# Reading mutations in a minibinder against a phosphotransferase EIIB domain

The binder covers a surface with a polar side and a greasy side. A glycine- and serine-containing loop offers hydrogen bonds where it enters a helix, while isoleucine, leucine and phenylalanine form a hydrophobic patch. This surface belongs to the target, a phosphotransferase system EIIB component type 2/3 domain-containing protein.

Target sequence: MKQYNVLSVCGSGTVTSSMVAEKLREALEEKGYRITTTEARPTEALQLAQGGTFDFITYTSPLPEGDYGVPVVNAIGFLTGFGDEEFLEEIDGVLAELDKQ

Starting binder sequence: GPFAGLPGRERRIAIYFANGLRGLRIFSIIFQDNLAEPDFTLADFDEFERSARDVLANILRKYDELSRAQRDTLTFLFETNIRRARRRLQNR

Structure prediction before any mutation:
Amino acid sequence: MKQYNVLSVCGSGTVTSSMVAEKLREALEEKGYRITTTEARPTEALQLAQGGTFDFITYTSPLPEGDYGVPVVNAIGFLTGFGDEEFLEEIDGVLAELDKQ
Amino acid sequence: GPFAGLPGRERRIAIYFANGLRGLRIFSIIFQDNLAEPDFTLADFDEFERSARDVLANILRKYDELSRAQRDTLTFLFETNIRRARRRLQNR
Repeated sequence: MKQYNVLSVCGSGTVTSSMVAEKLREALEEKGYRITTTEARPTEALQLAQGGTFDFITYTSPLPEGDYGVPVVNAIGFLTGFGDEEFLEEIDGVLAELDKQ
Repeated sequence: GPFAGLPGRERRIAIYFANGLRGLRIFSIIFQDNLAEPDFTLADFDEFERSARDVLANILRKYDELSRAQRDTLTFLFETNIRRARRRLQNR
């Protein structure tokens, strides 16, 4: 079973990042993927991403400018339930690209 | 549940309206969470508002069977929430 490391970012670093992480884990497990998630505040995100342990990043708060080195995906629509198809299609593309490597 | 006694079309529309309201409530949670970041600026709020308007547009597009009054109610609540949110950010 393929496993991915996800950095889930929100303003508090705990509230909506954990909601996204749980919903994403359920959605990806239905597709046969497992994820591990780390939650963070926006001000921590660039340093954590540059540490090189994450496959992609989701956010519900704007990310500071910088080179994250991995795809970053807006999760606001996913969390509200009004944009989850678009979000999951974007995630599918991210995972497909990762699987080429 | 609360919609069990309604005819099929009326029940579907009531569910759609309730789901729209829930989406707006989750948006309020996301905004409150963003205020926990002390560096969240008015420029950040403008980006957040763009995402919020996309969500509203998706609600209204997905649930095109809602009445004019229901659509106006969702839009009114959204605009009220955005205005209050902006004011809170400006005053913190």

The 92-residue binder meets the target mainly through its first two helices. Each step mutates the working design, meaning the best variant so far, and is compared with it. All structures and outcomes here are computed predictions, untested by experiment.

## Step 1: F48V

F48V, in helix 2, is predicted to strengthen binding. Phe48 lay against the target's Ile76, whereas Val48 meets its Pro62. The smaller side chain may let the helix settle differently, although binder residues Asp33 and Ala36 give up some contacts. Val48 is carried forward.

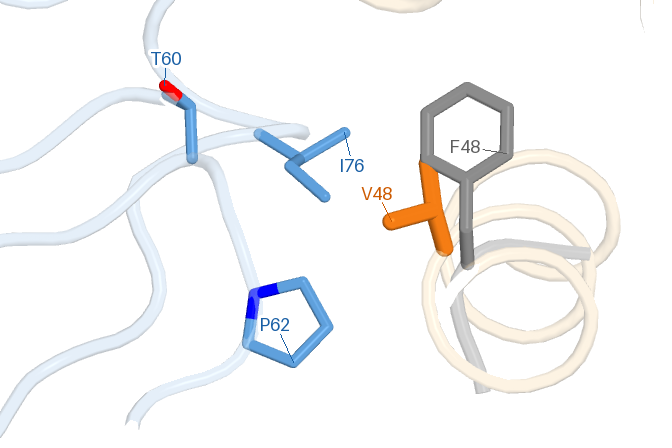
F48V, with the old side chain gray, the new one orange, and target residues Thr60, Pro62 and Ile76 blue. These views use one predicted model apiece and draw its polar contacts as dashes; the description keeps to bonds found in a majority of the models.

## Step 2: I26R/D33A

The helix 1 pair I26R/D33A scores far below the working design. Arg26 still reaches the target's Thr80, adds Met19 and hydrogen-bonds to the Leu79 backbone. Ala33 makes a backbone hydrogen bond with target Ser12 but cannot reproduce the aspartate's side-chain bonds to Gly11, Ser12 and Thr16. That loss is a plausible cause, though the two mutations are not separated.

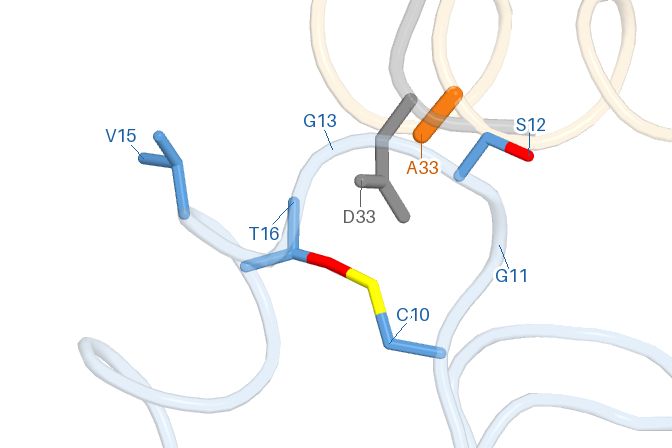
D33A beside the target's Cys10 to Gly13, Val15 and Thr16.

## Step 3: N19D

With N19D in helix 1, predicted binding is essentially unchanged. Both side chains touch the target's Phe82, and the added charge finds no partner. Asn19 stays.

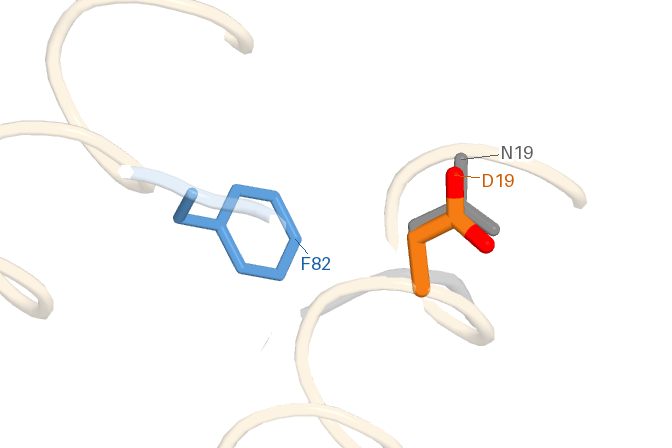
N19D next to target Phe82.

## Step 4: I30N/D33N

The predicted effect of I30N/D33N is strongly negative. In the working design, these helix 1 residues span both sides of the site: Ile30 rests on target Ile76 and Leu79, and Asp33 bonds to the Gly11–Ser12 loop. The variant cannot be placed reliably on the target, so its contacts are unknown, and neither mutation can be blamed alone.

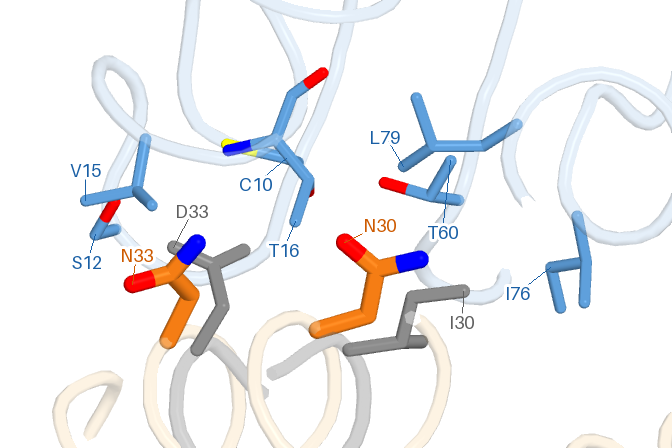
I30N/D33N overlaid on the earlier design's pose, near target Ser12, Thr16, Ile76 and Leu79.

## Step 5: N34M

N34M, in helix 1, is predicted to weaken binding. Asn34 hydrogen-bonds to the target's Ser61 and the backbone of Thr60. Methionine still touches Ser61 but makes neither bond, suggesting that this spot rewards a polar group over packing alone.

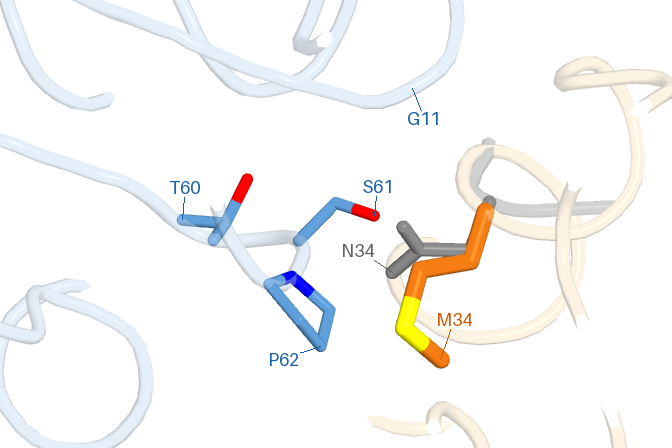
N34M among target Gly11, Thr60, Ser61 and Pro62.

## Step 6: G23A/E37N

G23A/E37N scores above the working design. In helix 1, Gly23 only grazed the target, while Ala23 sets a methyl group against its Phe82. Alanine also favors a helix more than glycine does. In the binder's loop, Asn37 keeps the glutamate's contact with target Gly11. The new packing is an attractive explanation, but either mutation could be responsible. Both are kept.

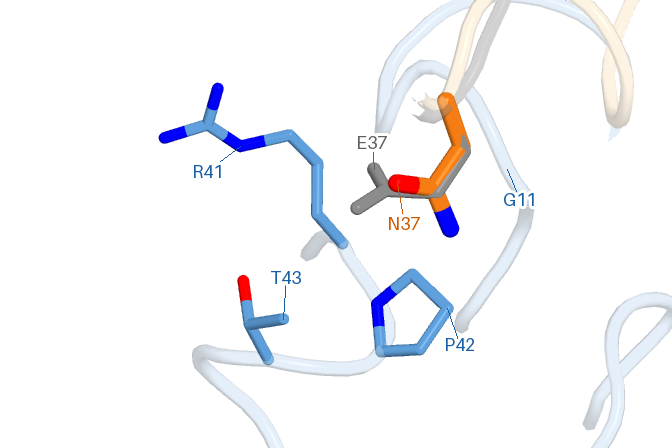
E37N with target Gly11, Arg41, Pro42 and Thr43.

## Step 7: D33M

Predicted binding is sharply reduced by D33M. Asp33 hydrogen-bonds to the target's Gly11, Ser12 and Thr16, and a long nonpolar side chain probably suits those partners poorly. No dependable bound arrangement emerges for the variant, so this reading rests on the old contacts alone.

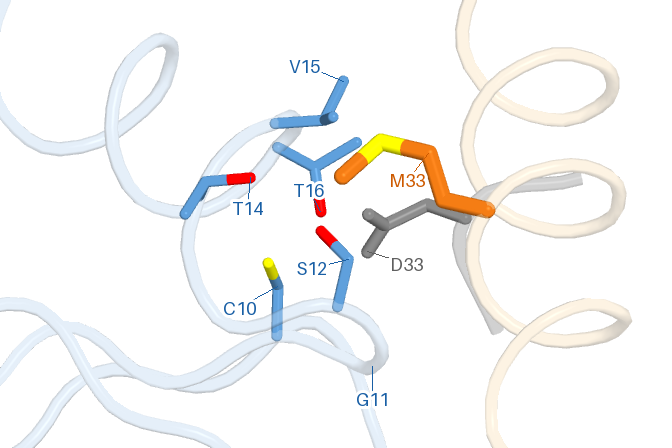
D33M superimposed on the earlier design's pose, beside target Cys10, Gly11, Ser12 and Thr16.

## Step 8: D33E

D33E has a negative predicted effect. Glutamate keeps the charge and still bonds to target Ser12 and Thr16, but loses the bonds to the Gly11 and Ser12 backbone. The binder's Asn34 also loses its bond to target Thr60. One extra methylene seems enough to disturb the fit.

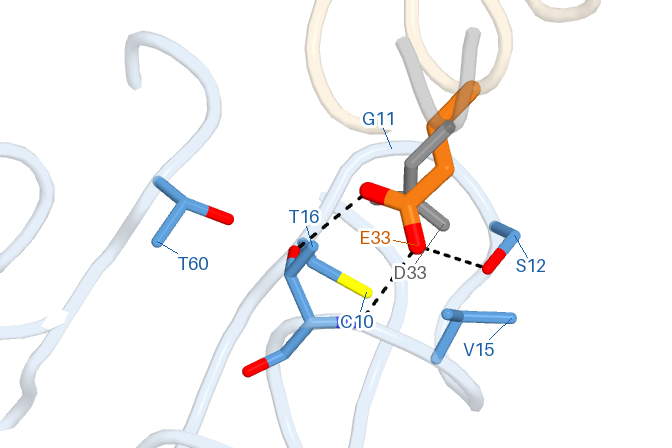
D33E with target Cys10, Gly11, Ser12, Thr16 and Thr60.

## Step 9: A23V

A23V scores about level with the working design. Valine adds target Thr80 to the existing Phe82 contact, while the binder's Asn19 leaves Phe82 and its Ile30 leaves target Ile76. The gains and losses may cancel, and Ala23 remains.

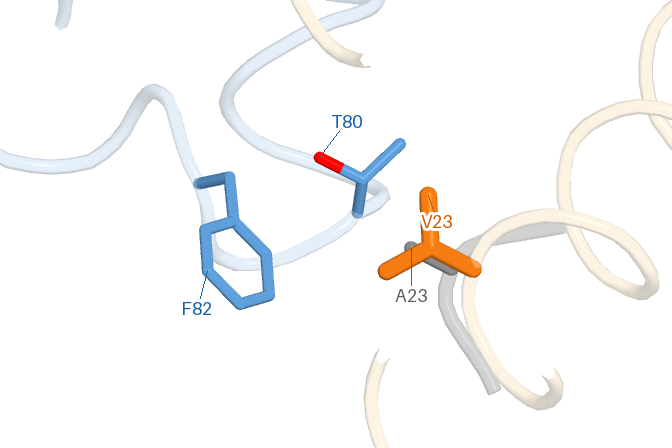
A23V near target Thr80 and Phe82.

## Step 10: I59V

I59V, in helix 2, leaves predicted binding about the same. Valine is one carbon smaller yet still reaches the target's Phe82, so that carbon appears dispensable. Ile59 is retained.

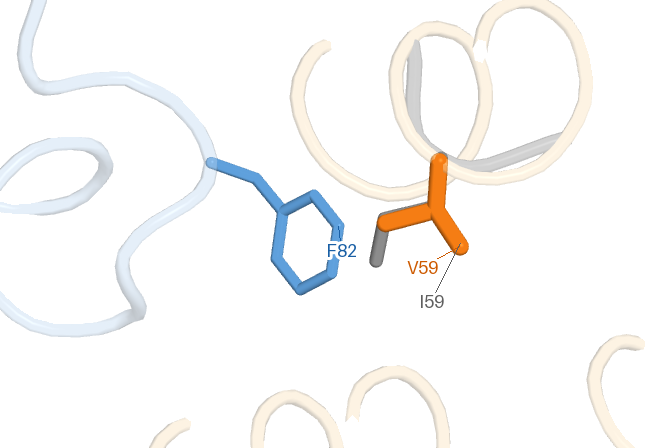
I59V alongside target Phe82.

## Step 11: E47K

The predicted effect of E47K, a charge reversal in helix 2, is neutral. Lysine lies against the target's Pro62 as glutamate did, suggesting a contact indifferent to charge. The binder's Ser51 loses its hydrogen bond to target Asn74 without an evident net cost. Glu47 stays.

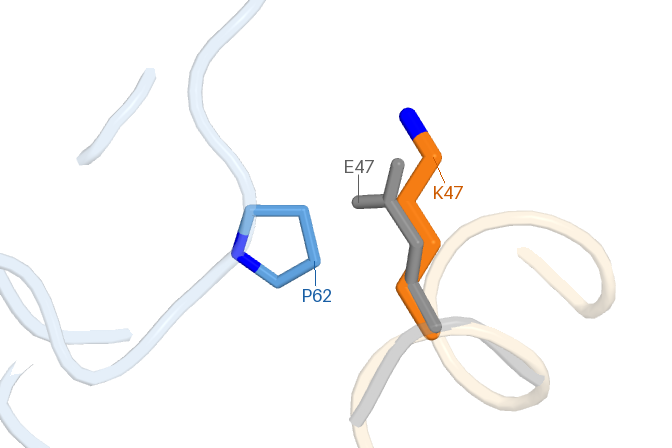
E47K beside target Pro62.

## Step 12: I29N

I29N, in helix 1, is predicted to weaken binding greatly. Ile29 only brushes the target's Val15, Thr16 and Met19, and Asn29 just skims Thr16, so the contacts do not explain so large a drop. Asparagine might destabilize the helix or remove useful hydrophobic cover.

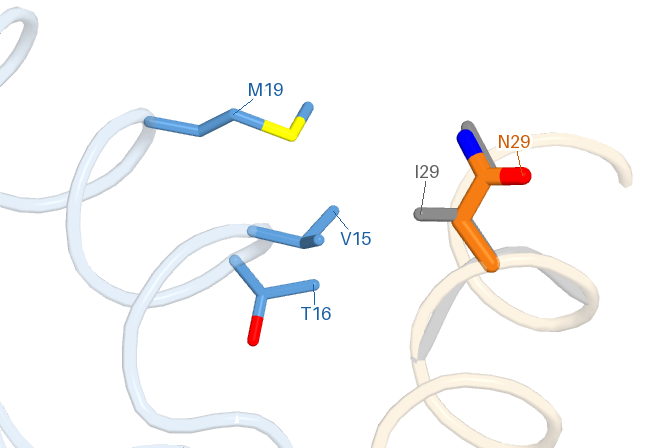
I29N with target Val15, Thr16 and Met19.

## Step 13: F27L

Predicted binding is improved by F27L in helix 1. Both residues contact the target's Thr80, while at target Phe82 the binder gains a contact from Lys62 and loses one from Asn19. Leucine may fit more comfortably than the rigid ring, though the contacts give no clear reason. Leu27 joins the working design.

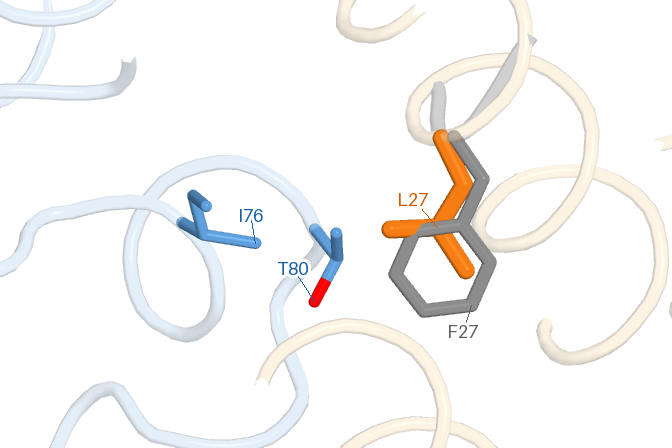
F27L near target Ile76 and Thr80.

## Step 14: E47D

E47D makes no appreciable difference to predicted binding. The shorter acid still meets the target's Pro62, so side-chain length seems to matter little here. The working design keeps Glu47.

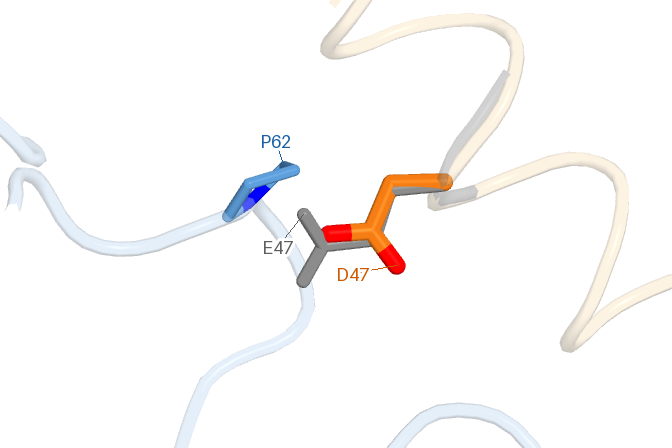
E47D next to target Pro62.

## Step 15: I26W

I26W scores on a par with the working design. Tryptophan preserves the contacts with target Leu79 and Thr80 and extends to Met19. There appears to be room for a large ring, but the extra contact brings no clear benefit, and Ile26 remains.

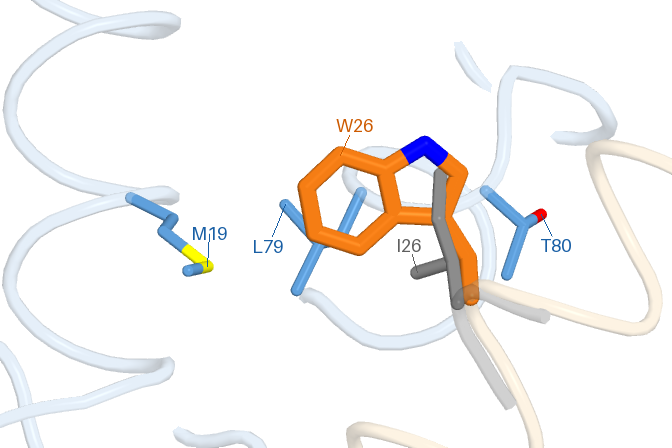
I26W among target Met19, Leu79 and Thr80.

## Step 16: S51D/L60F

With S51D/L60F in helix 2, predicted binding is effectively unchanged. Like serine, Asp51 hydrogen-bonds to the target's Asn74 and touches Ile76. Binder position 60 has no persistent target contact with either side chain. The preserved interface fits the outcome, and neither mutation is kept.

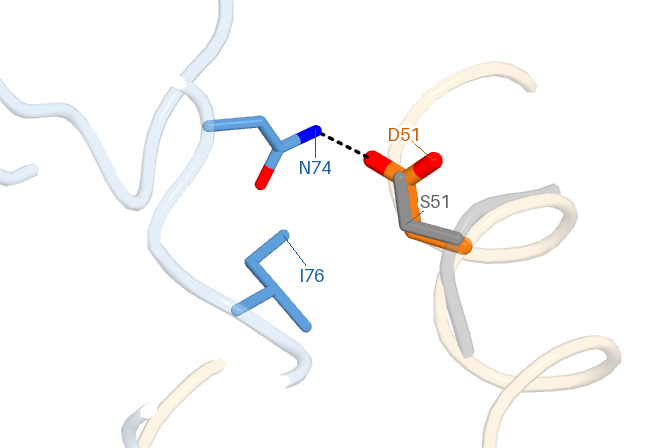
S51D with target Asn74 and Ile76.

## Step 17: E47R

E47R is predicted neither to strengthen nor to weaken binding. Arginine rests on the target's Pro62, as glutamate, lysine and aspartate do, which again suggests a permissive contact. Glu47 is retained.

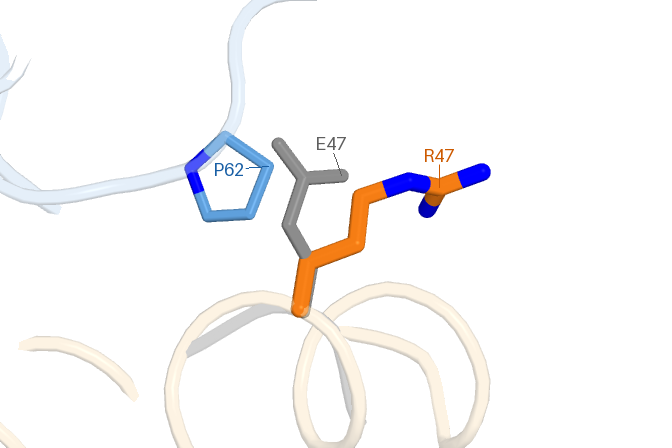
E47R alongside target Pro62.

## Step 18: D33S

D33S scores about the same as the working design. Serine gives up the contacts with target Cys10 and Thr16 but preserves the hydrogen bonds to Ser12 and the Gly11–Ser12 backbone. Nearby, the binder's Ile30 picks up target Thr16, and its Ala36 meets Ser12.

Compare glutamate, which keeps the charge, loses those backbone bonds and scores lower. Placing a side-chain oxygen against the loop seems to matter more than carrying a charge. Asp33 stays.

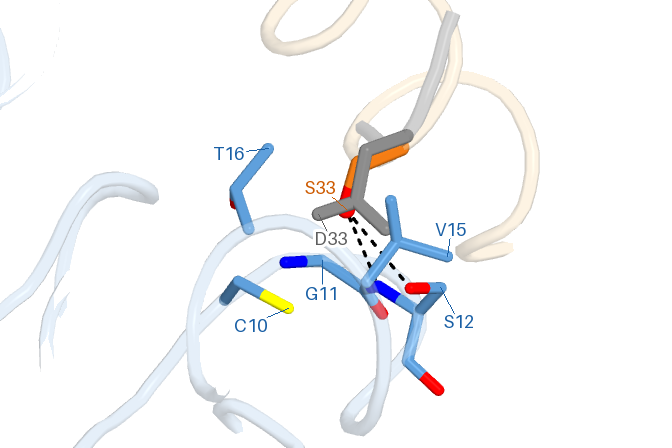
D33S beside target Cys10, Gly11, Ser12, Val15 and Thr16.

## The final design and what the target wants

The best design of the series is the working design from step 13. It carries G23A/F27L/E37N/F48V, scores far above the starting design and has a confidently predicted interface.

Final sequence: GPFAGLPGRERRIAIYFANGLRALRILSIIFQDNLANPDFTLADFDEVERSARDVLANILRKYDELSRAQRDTLTFLFETNIRRARRRLQNR

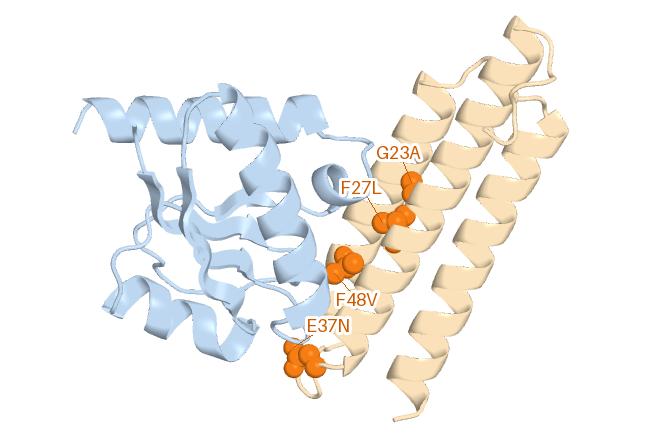
The final complex, with the target pale blue, the binder pale orange and side chains that differ from the start as orange spheres.

On the polar side, the predictions favor short hydrogen-bonding side chains: aspartate or serine at binder position 33 for the target's Gly11–Ser12 backbone, and asparagine at 34 for its Thr60 and Ser61. They disfavor methionine at either position and the longer glutamate at 33.

Over the target's Ile76, Leu79, Thr80 and Phe82, the favored design places an aliphatic face of Ala23, Ile26, Leu27, Ile30, Val55 and Ile59, with its Val48 against target Pro62. Leucine at 27 and valine at 48 each score above phenylalanine, and extra bulk at 23 or 26 adds no clear gain. Isoleucine is strongly preferred to asparagine at binder position 29, despite its slight contact. The pairs I26R/D33A and I30N/D33N are also heavily disfavored.

Binder position 47 accepts either charge, and 19 tolerates an acid. Overall, the predictions favor preserving the hydrogen bonds to the target's loops and fitting modestly sized nonpolar side chains to the patch beside them.